A Worked Example: Fitting a Small Helical Binder to a Greasy Patch with a Charged Rim

The problem is to cover a surface that is greasy in the middle and positively charged along one edge. Apolar side chains suit the middle, acidic ones suit the edge, and a small binder must place both at once. The target is the YdhG-like domain-containing protein from Sporolactobacillus laevolacticus. All structures and binding effects described here are outputs of computation, not experimental findings.

Target sequence: MKPLNEYLKRLEYLNRFGKEQKIWLSAMVTYMRTHFSDWEETTFSQMPTYFYDGKYIAFLAARDHFTFHTSDDEQIRVLKSKLPNAKYGKRCVRVPISDTSAISIFFEVCIGARGQANLSIIRERTKNILNNDSVAKKLLQ
Starting binder, 64 residues: EKFYYFKIKKSNPKFNEIYDFLENLKEDYISNDLLKDNYLSFSVKDGILYIKSTDDFSQFLKHF

Here is the predicted structure of the unmutated complex.
Amino acid sequence: MKPLNEYLKRLEYLNRFGKEQKIWLSAMVTYMRTHFSDWEETTFSQMPTYFYDGKYIAFLAARDHFTFHTSDDEQIRVLKSKLPNAKYGKRCVRVPISDTSAISIFFEVCIGARGQANLSIIRERTKNILNNDSVAKKLLQ
Amino acid sequence: EKFYYFKIKKSNPKFNEIYDFLENLKEDYISNDLLKDNYLSFSVKDGILYIKSTDDFSQFLKHF
Repeated sequence: MKPLNEYLKRLEYLNRFGKEQKIWLSAMVTYMRTHFSDWEETTFSQMPTYFYDGKYIAFLAARDHFTFHTSDDEQIRVLKSKLPNAKYGKRCVRVPISDTSAISIFFEVCIGARGQANLSIIRERTKNILNNDSVAKKLLQ
Repeated sequence: EKFYYFKIKKSNPKFNEIYDFLENLKEDYISNDLLKDNYLSFSVKDGILYIKSTDDFSQFLKHF
């Protein structure tokens, strides 16, 4: 059986939420669409979910908590330092739904993940350039 | 009710990552009234992770 079209699922999804859940979801979805537009956006288990190259970010606004899921252990490490009183799983964190001040911390963590990924790419390209220079020096000798 | 089924062998290099994600997601299904119509069940038997869900995990599993 074919699934419902994606926009219809999103309309039904949003209709189920109260004010606090809508604040969280609107902020997080807008942020992901603005800064992660190159990631594949979908709905998984009624969660907005973003995929790229074996990486994921997904989140859920429940009745009493917001849950953030990530494939990136570094994001969890940074979250633990910034939100030490939140409830953590292996690659997820839950904060009270009323704690909307935490939204900006999730924004920071998401930007940091992109910066780290970019730095890793830059470092790999730099290493490859240095290796080519080393080979070139040997050949000229 | 429509269900999707998946099997993941323990030899899959992403086996533990997939299992850990399902364990975290299970709490969301159990404790969240907004997901009350959603279903997730999984277990490991003889080195195989079996998944039954109302969600189609095929796109998600592709990214692991």

On the target, Phe44, Met47, Phe51, Tyr56 and Leu60 form the greasy middle, while Lys90, Arg91 and Arg94 supply positive charge at the rim. The starting binder faces them with two helices and nearby loops. In its first helix, Phe21 and Leu25 pack on the greasy patch, and Glu17, Asp20 and Asp28 form salt bridges with Arg91, Lys90 and Arg94. In its second helix, Phe57 and Phe60 pack on Phe44. Each step below is compared with the running best, which at first is this starting design.

1. The first mutation is Leu25Tyr, in the first helix. Predicted affinity is essentially unchanged, and the running best stays as it is. Leu25 packs on the target's Phe44, Ser45 and Met47. Tyr25 keeps all three contacts and adds a hydrogen bond to Ser45, but the binder's Tyr29 loses its own bond to Ser45. One plausible reading is that this gain and loss roughly cancel.

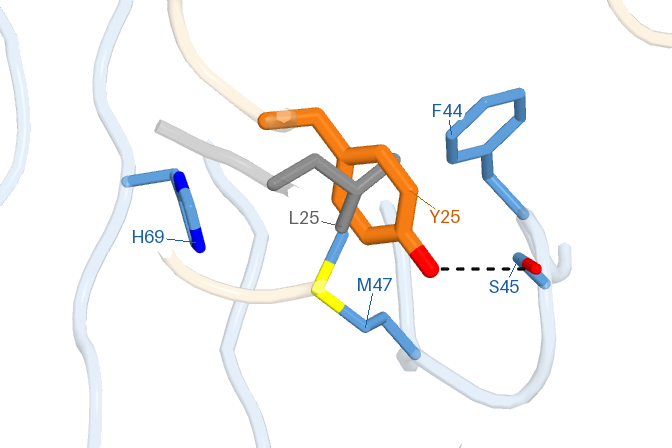
Leu25Tyr beside the target's Phe44, Ser45, Met47 and His69, with the old side chain in gray, the new one in orange and the target in blue. Only one of the repeated predictions is pictured each time, with dashes for its possible hydrogen bonds; the text counts only contacts that most of the models share.

2. Glu17Val, one helical turn before Phe21, outperforms the running best in silico by a large margin and is carried forward. Glu17 forms a salt bridge with the target's Arg91. Val17 gives that up and packs on Tyr56 and Ser71 instead, while the binder's Asp20 switches its salt bridge from Lys90 to Arg91. A likely reason is that a small apolar side chain suits the neighborhood of Tyr56, while Asp20 still answers the charge of Arg91.

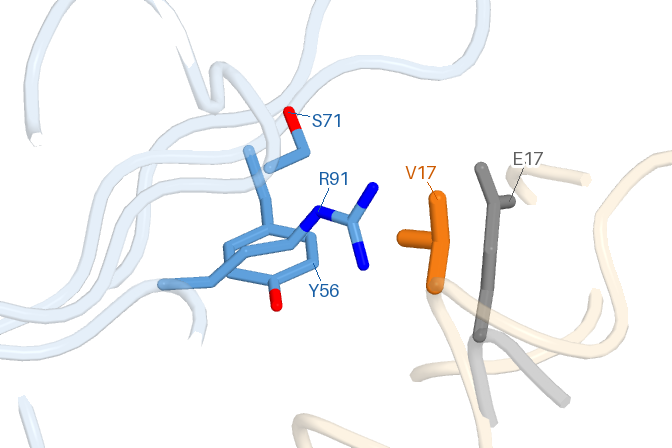
Glu17Val beside the target's Tyr56, Ser71 and Arg91.

3. His63Asn, in the second helix, is predicted to destabilize the complex strongly, so His63 stays. His63 packs on the target's Glu40 and Phe51. Asn63 keeps Phe51 and has a backbone-to-backbone hydrogen bond with Gly54, but no longer touches Glu40. The smaller side chain, with no aromatic ring, probably covers this spot less well.

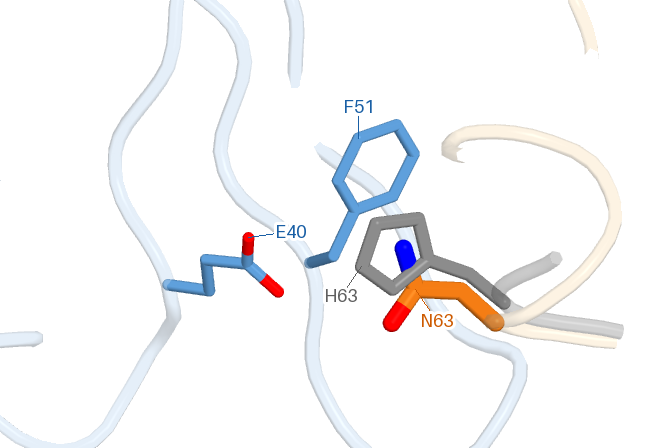
His63Asn beside the target's Glu40 and Phe51.

4. With Asp20Glu, in the first helix, the modelled interaction gets much weaker, and the mutation is dropped. Asp20 packs on the target's Lys90 and Arg91 and forms a salt bridge with Arg91. Glu20 keeps the salt bridge but loses the packing. Since the charge is the same, the longer side chain is the likelier source of trouble.

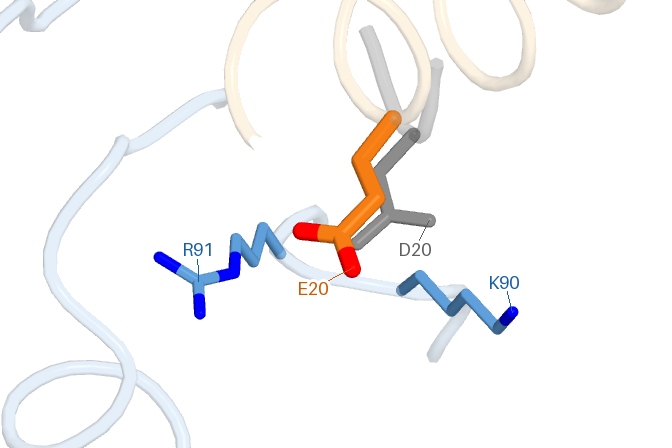
Asp20Glu beside the target's Lys90 and Arg91.

5. Phe60Ile, in the second helix, underperforms the running best in silico by a wide margin, and Phe60 is kept. Phe60 packs on the target's Phe44, Phe51 and Tyr56. Ile60 still reaches Phe44 and Phe51 and adds Met1, but it loses Tyr56. The binder's Val17 loses Tyr56 as well. Ile has no aromatic ring to set among these aromatic residues, which may be why it falls short.

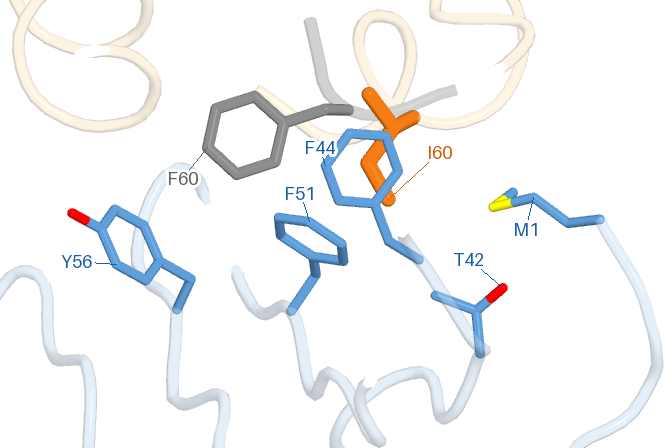
Phe60Ile beside the target's Met1, Thr42, Phe44, Phe51 and Tyr56.

6. Asp20Ala returns to the charged rim, and predicted affinity falls sharply; the running best is unchanged. Ala20 still packs on the target's Arg91, but the salt bridge to Arg91 and the packing on Lys90 are gone. The simplest inference is that a short, uncharged side chain leaves the positive charge here unanswered.

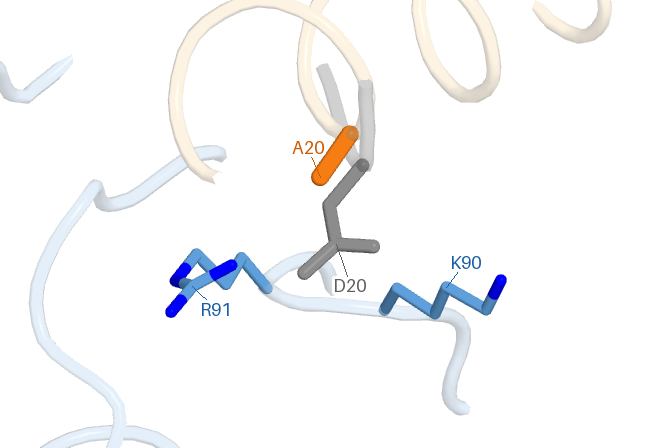
Asp20Ala beside the target's Lys90 and Arg91.

7. Asp20Trp, at the same position, is also predicted to weaken binding greatly, and it is not adopted. Trp20 packs on both Lys90 and Arg91 of the target, as Asp20 does, but cannot form the salt bridge. Contact area alone therefore does not seem to replace the negative charge.

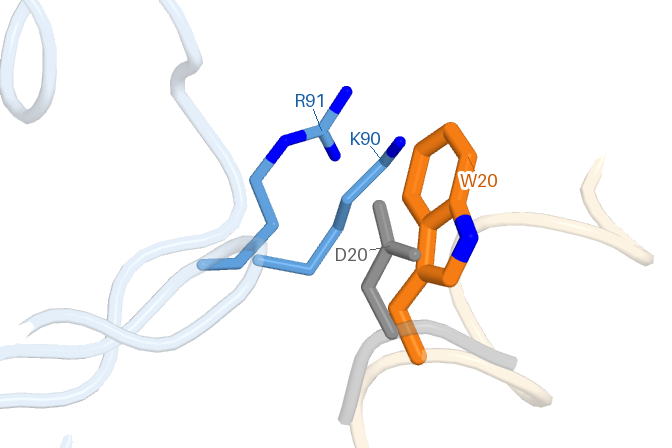
Asp20Trp beside the target's Lys90 and Arg91.

8. Asn24Tyr, one turn further along the first helix, is predicted to destabilize the complex by a large amount, and Asn24 remains. Asn24 packs on the target's His69 and Cys92, and its backbone hydrogen-bonds to Arg94. Tyr24 packs on Gly89 and Cys92, and its side chain bonds to the backbone of Lys90, but the contacts with His69 and Arg94 are lost. The bulk of Tyr probably disturbs a close fit.

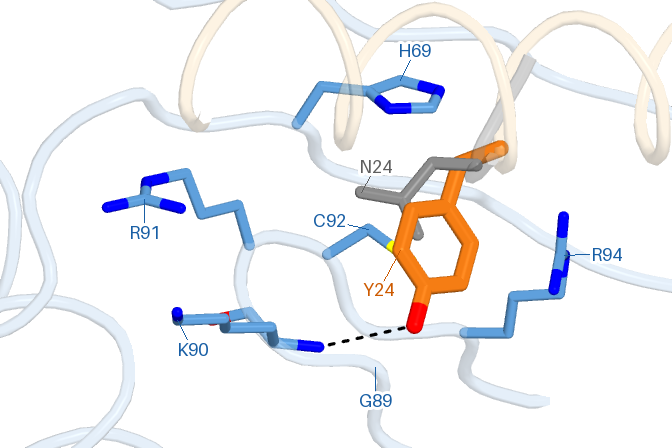
Asn24Tyr beside the target's His69, Gly89, Lys90, Arg91, Cys92 and Arg94.

9. Phe57Val, at the start of the second helix, makes the modelled interaction much weaker, so the running best keeps Phe57. Phe57 packs on the target's Phe44, whereas Val57 makes no steady contact with the target. Val is probably too small to fill the space beside Phe44.

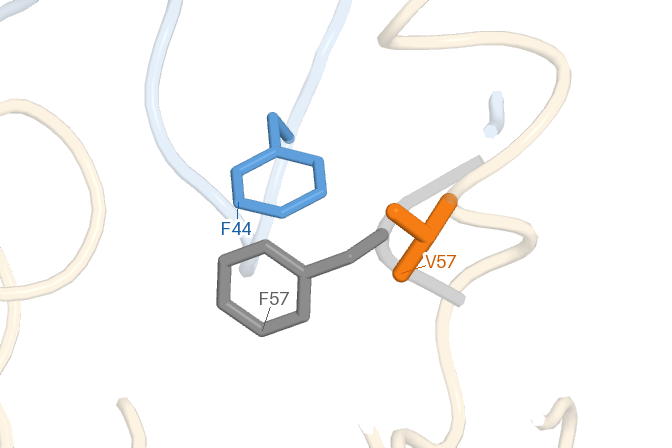
Phe57Val beside the target's Phe44.

10. Lys14Glu, in a loop before the first helix, leaves predicted affinity about where it was, and Lys14 is retained. Either side chain only grazes the target's Gly54. With so little contact, even a reversal of charge has little to act on, which fits the flat result.

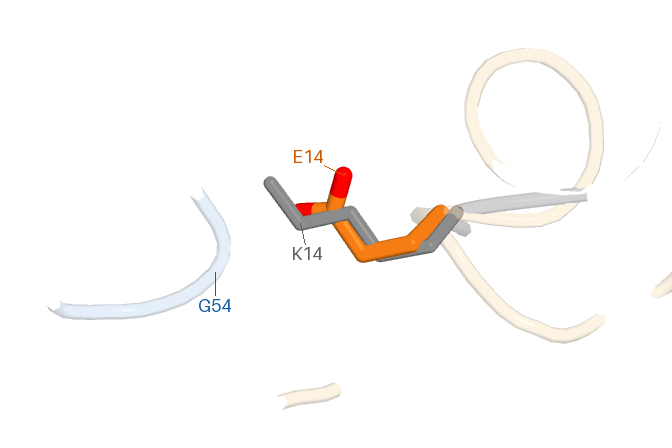
Lys14Glu beside the target's Gly54.

11. Glu27Trp, in the first helix, is predicted to bind less well, a plain loss though not among the largest, and it is set aside. Glu27 packs on the target's Arg94 and forms a salt bridge with it. Trp27 packs more widely, on Lys87, Cys92 and Arg94, but has no charge to pair with Arg94. Losing that pairing may cost more than the added packing returns.

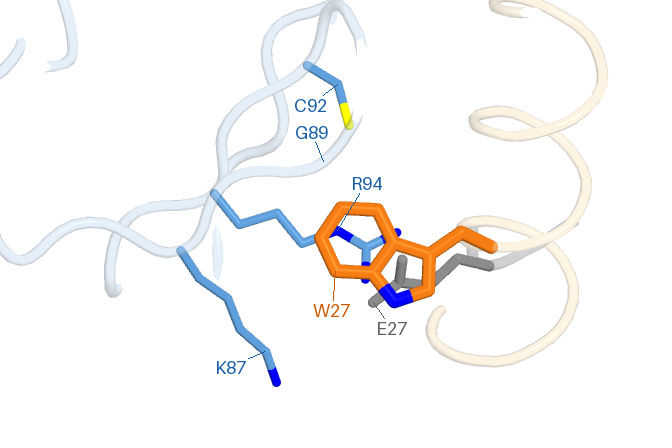
Glu27Trp beside the target's Lys87, Gly89, Cys92 and Arg94.

12. Phe57Tyr revisits the start of the second helix, and it falls far behind the running best in silico; Phe57 stays. Tyr57 still packs on the target's Phe44, but the binder's Asp55 no longer does, and Asn32 loses its side-chain hydrogen bond to the backbone of Ala61. The added hydroxyl may be unwelcome beside a greasy residue, although the contacts do not prove it.

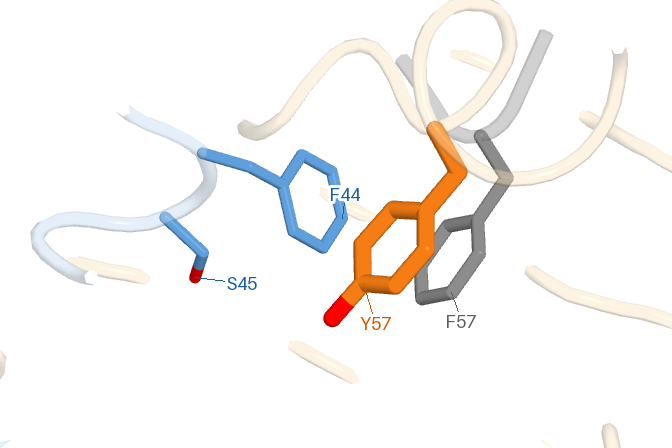
Phe57Tyr beside the target's Phe44 and Ser45.

13. Asn32Phe, in the loop after the first helix, sends predicted affinity down steeply and is rejected. The side chain of Asn32 hydrogen-bonds to the backbone of the target's Ala61, and the residue also packs on Ala62. Phe32 packs on Leu60 instead, where the binder's Leu35 loses its contact. Phe has no polar group with which to replace the hydrogen bond, a likely part of the loss.

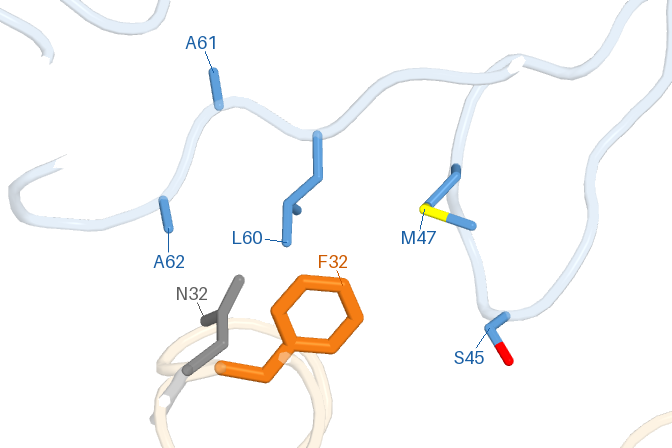
Asn32Phe beside the target's Ser45, Met47, Leu60, Ala61 and Ala62.

14. Asp20Asn, another change at the charged rim, is predicted to be severely destabilizing, and Asp20 is kept. The model does not settle on a reliable placement for this variant, so its contacts cannot be compared. Asn is close to Asp in size but is neutral, which suggests that the charge itself matters here.

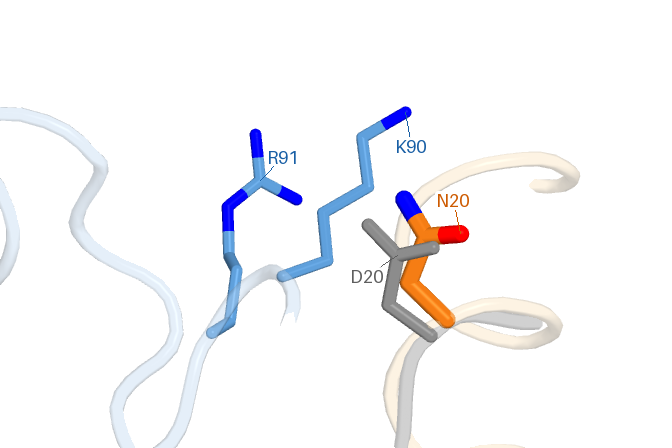
Asp20Asn beside the target's Lys90 and Arg91.

15. Asp56Tyr, in the loop leading into the second helix, performs far worse in silico than the running best and is discarded. Asp56 only grazes the target's Phe44. In the variant the whole binder sits differently, and its Tyr56 only grazes the target's Glu6. The contacts do not explain why one substitution at such a lightly used position shifts the binder.

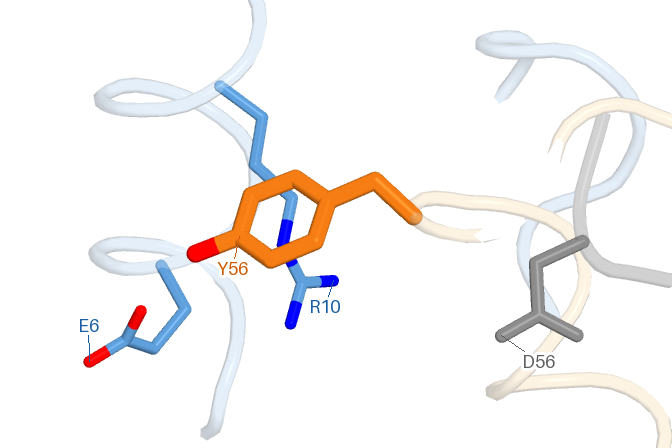
Asp56Tyr beside the target's Glu6 and Arg10, with the old binder laid onto the new pose.

16. Phe64Leu changes the last residue of the chain. It is predicted to stabilize the complex, a plain gain, and becomes part of the running best alongside Val17. Phe64 packs on the target's Gly54 and Tyr56, while Leu64 only grazes them. Elsewhere, the side chain of Lys14 gains a hydrogen bond to the backbone of Gly54, and His63 gains one to Glu40. Perhaps the smaller Leu leaves room for these polar contacts.

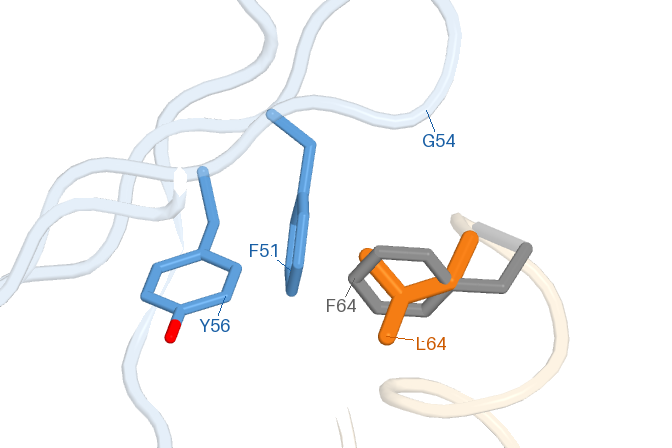
Phe64Leu beside the target's Phe51, Gly54 and Tyr56.

17. Phe60Val, in the second helix, lowers predicted affinity drastically, and Phe60 is retained. No reliable placement emerges for the variant, so there are no contacts to compare. Val, like Ile, lacks the ring and much of the bulk that Phe60 sets against Phe44, Phe51 and Tyr56 of the target, which is the probable weakness.

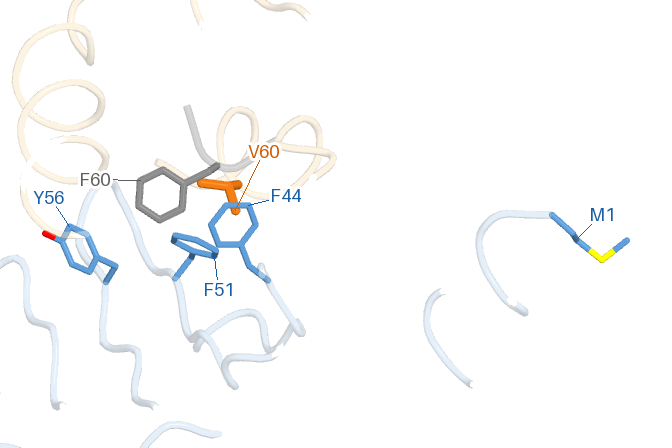
Phe60Val beside the target's Met1, Phe44, Phe51 and Tyr56.

18. Phe57Ile produces no clear change in predicted affinity, and the running best keeps Phe57. Ile57 only grazes the target's Phe44, on which Phe57 packs. Leu64 now packs on Tyr56, but Lys14 loses its bond to Gly54. Ile is apolar and larger than Val, which may be just enough here.

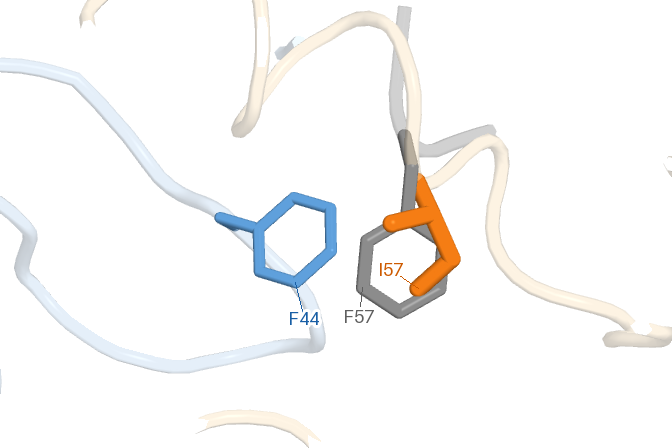
Phe57Ile beside the target's Phe44.

19. Val17Tyr, in the first helix, weakens the modelled interaction greatly and is not carried forward. Val17 lightly touches the target's Tyr56, Ser71 and Arg91. Tyr17 packs on Arg91 alone, and the bond from Lys14 to Gly54 disappears. The larger, more polar side chain probably fits this place less well than compact Val.

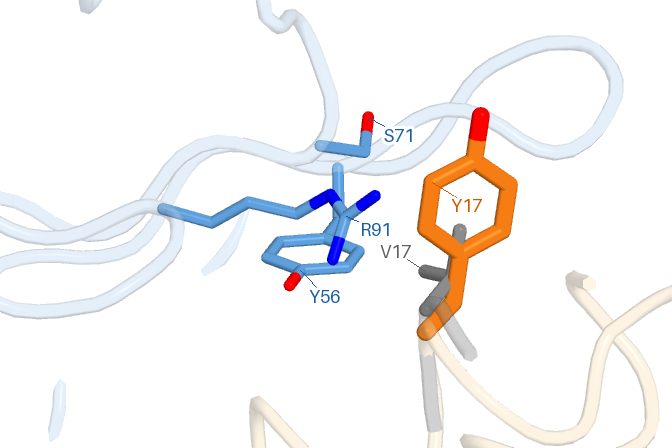
Val17Tyr beside the target's Tyr56, Ser71 and Arg91.

The overall best is therefore the starting design with two mutations, Glu17Val and Phe64Leu. It is predicted to bind far better than the start, and its modelled interface is confident.

Final binder: EKFYYFKIKKSNPKFNVIYDFLENLKEDYISNDLLKDNYLSFSVKDGILYIKSTDDFSQFLKHL

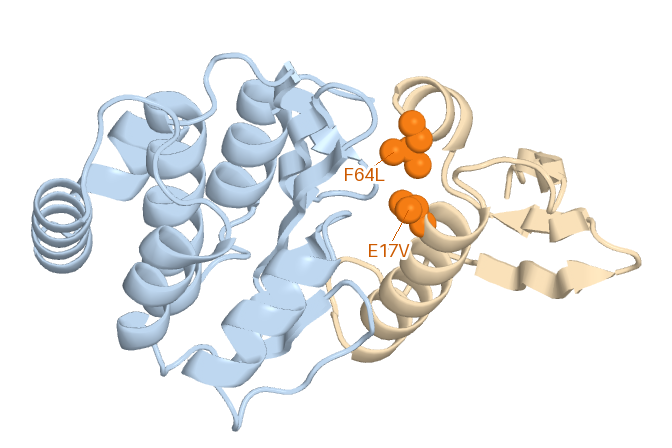
The whole final complex, with the target in pale blue, the binder in pale orange and the side chains changed from the start, at positions 17 and 64, as orange spheres.

What this target wants from a binder, as far as the predictions go, is an aromatic anchor in the greasy middle and well-placed acids at the rim. Position 60 favors Phe, set among the target's Phe44, Phe51 and Tyr56; Ile and Val both lose heavily. Position 57, against Phe44, favors Phe or Ile, while Val and Tyr do poorly.

At the rim, position 20 favors Asp specifically. Ala, Trp and Asn lack its charge, and Glu keeps the charge but still fails, so both charge and length appear to count. Glu is favored over Trp at position 27, near Arg94. More acid is not always better, however: at position 17, compact, apolar Val is preferred to both Glu and Tyr.

Asn is favored at positions 24 and 32, where the one bulky aromatic tried at each does badly. His63 is preferred to Asn, and Leu64 to Phe. Asp56 is best left alone, at least against Tyr, for reasons the contacts do not show. Positions 25 and 14 look tolerant, but both were tested before Leu64 was in place, and Lys14 has since gained a bond to Gly54.

The predictions therefore advise against trimming Phe60, neutralizing or lengthening Asp20, and adding aromatic bulk along the first helix without checking the fit; at position 25, Tyr is tolerated.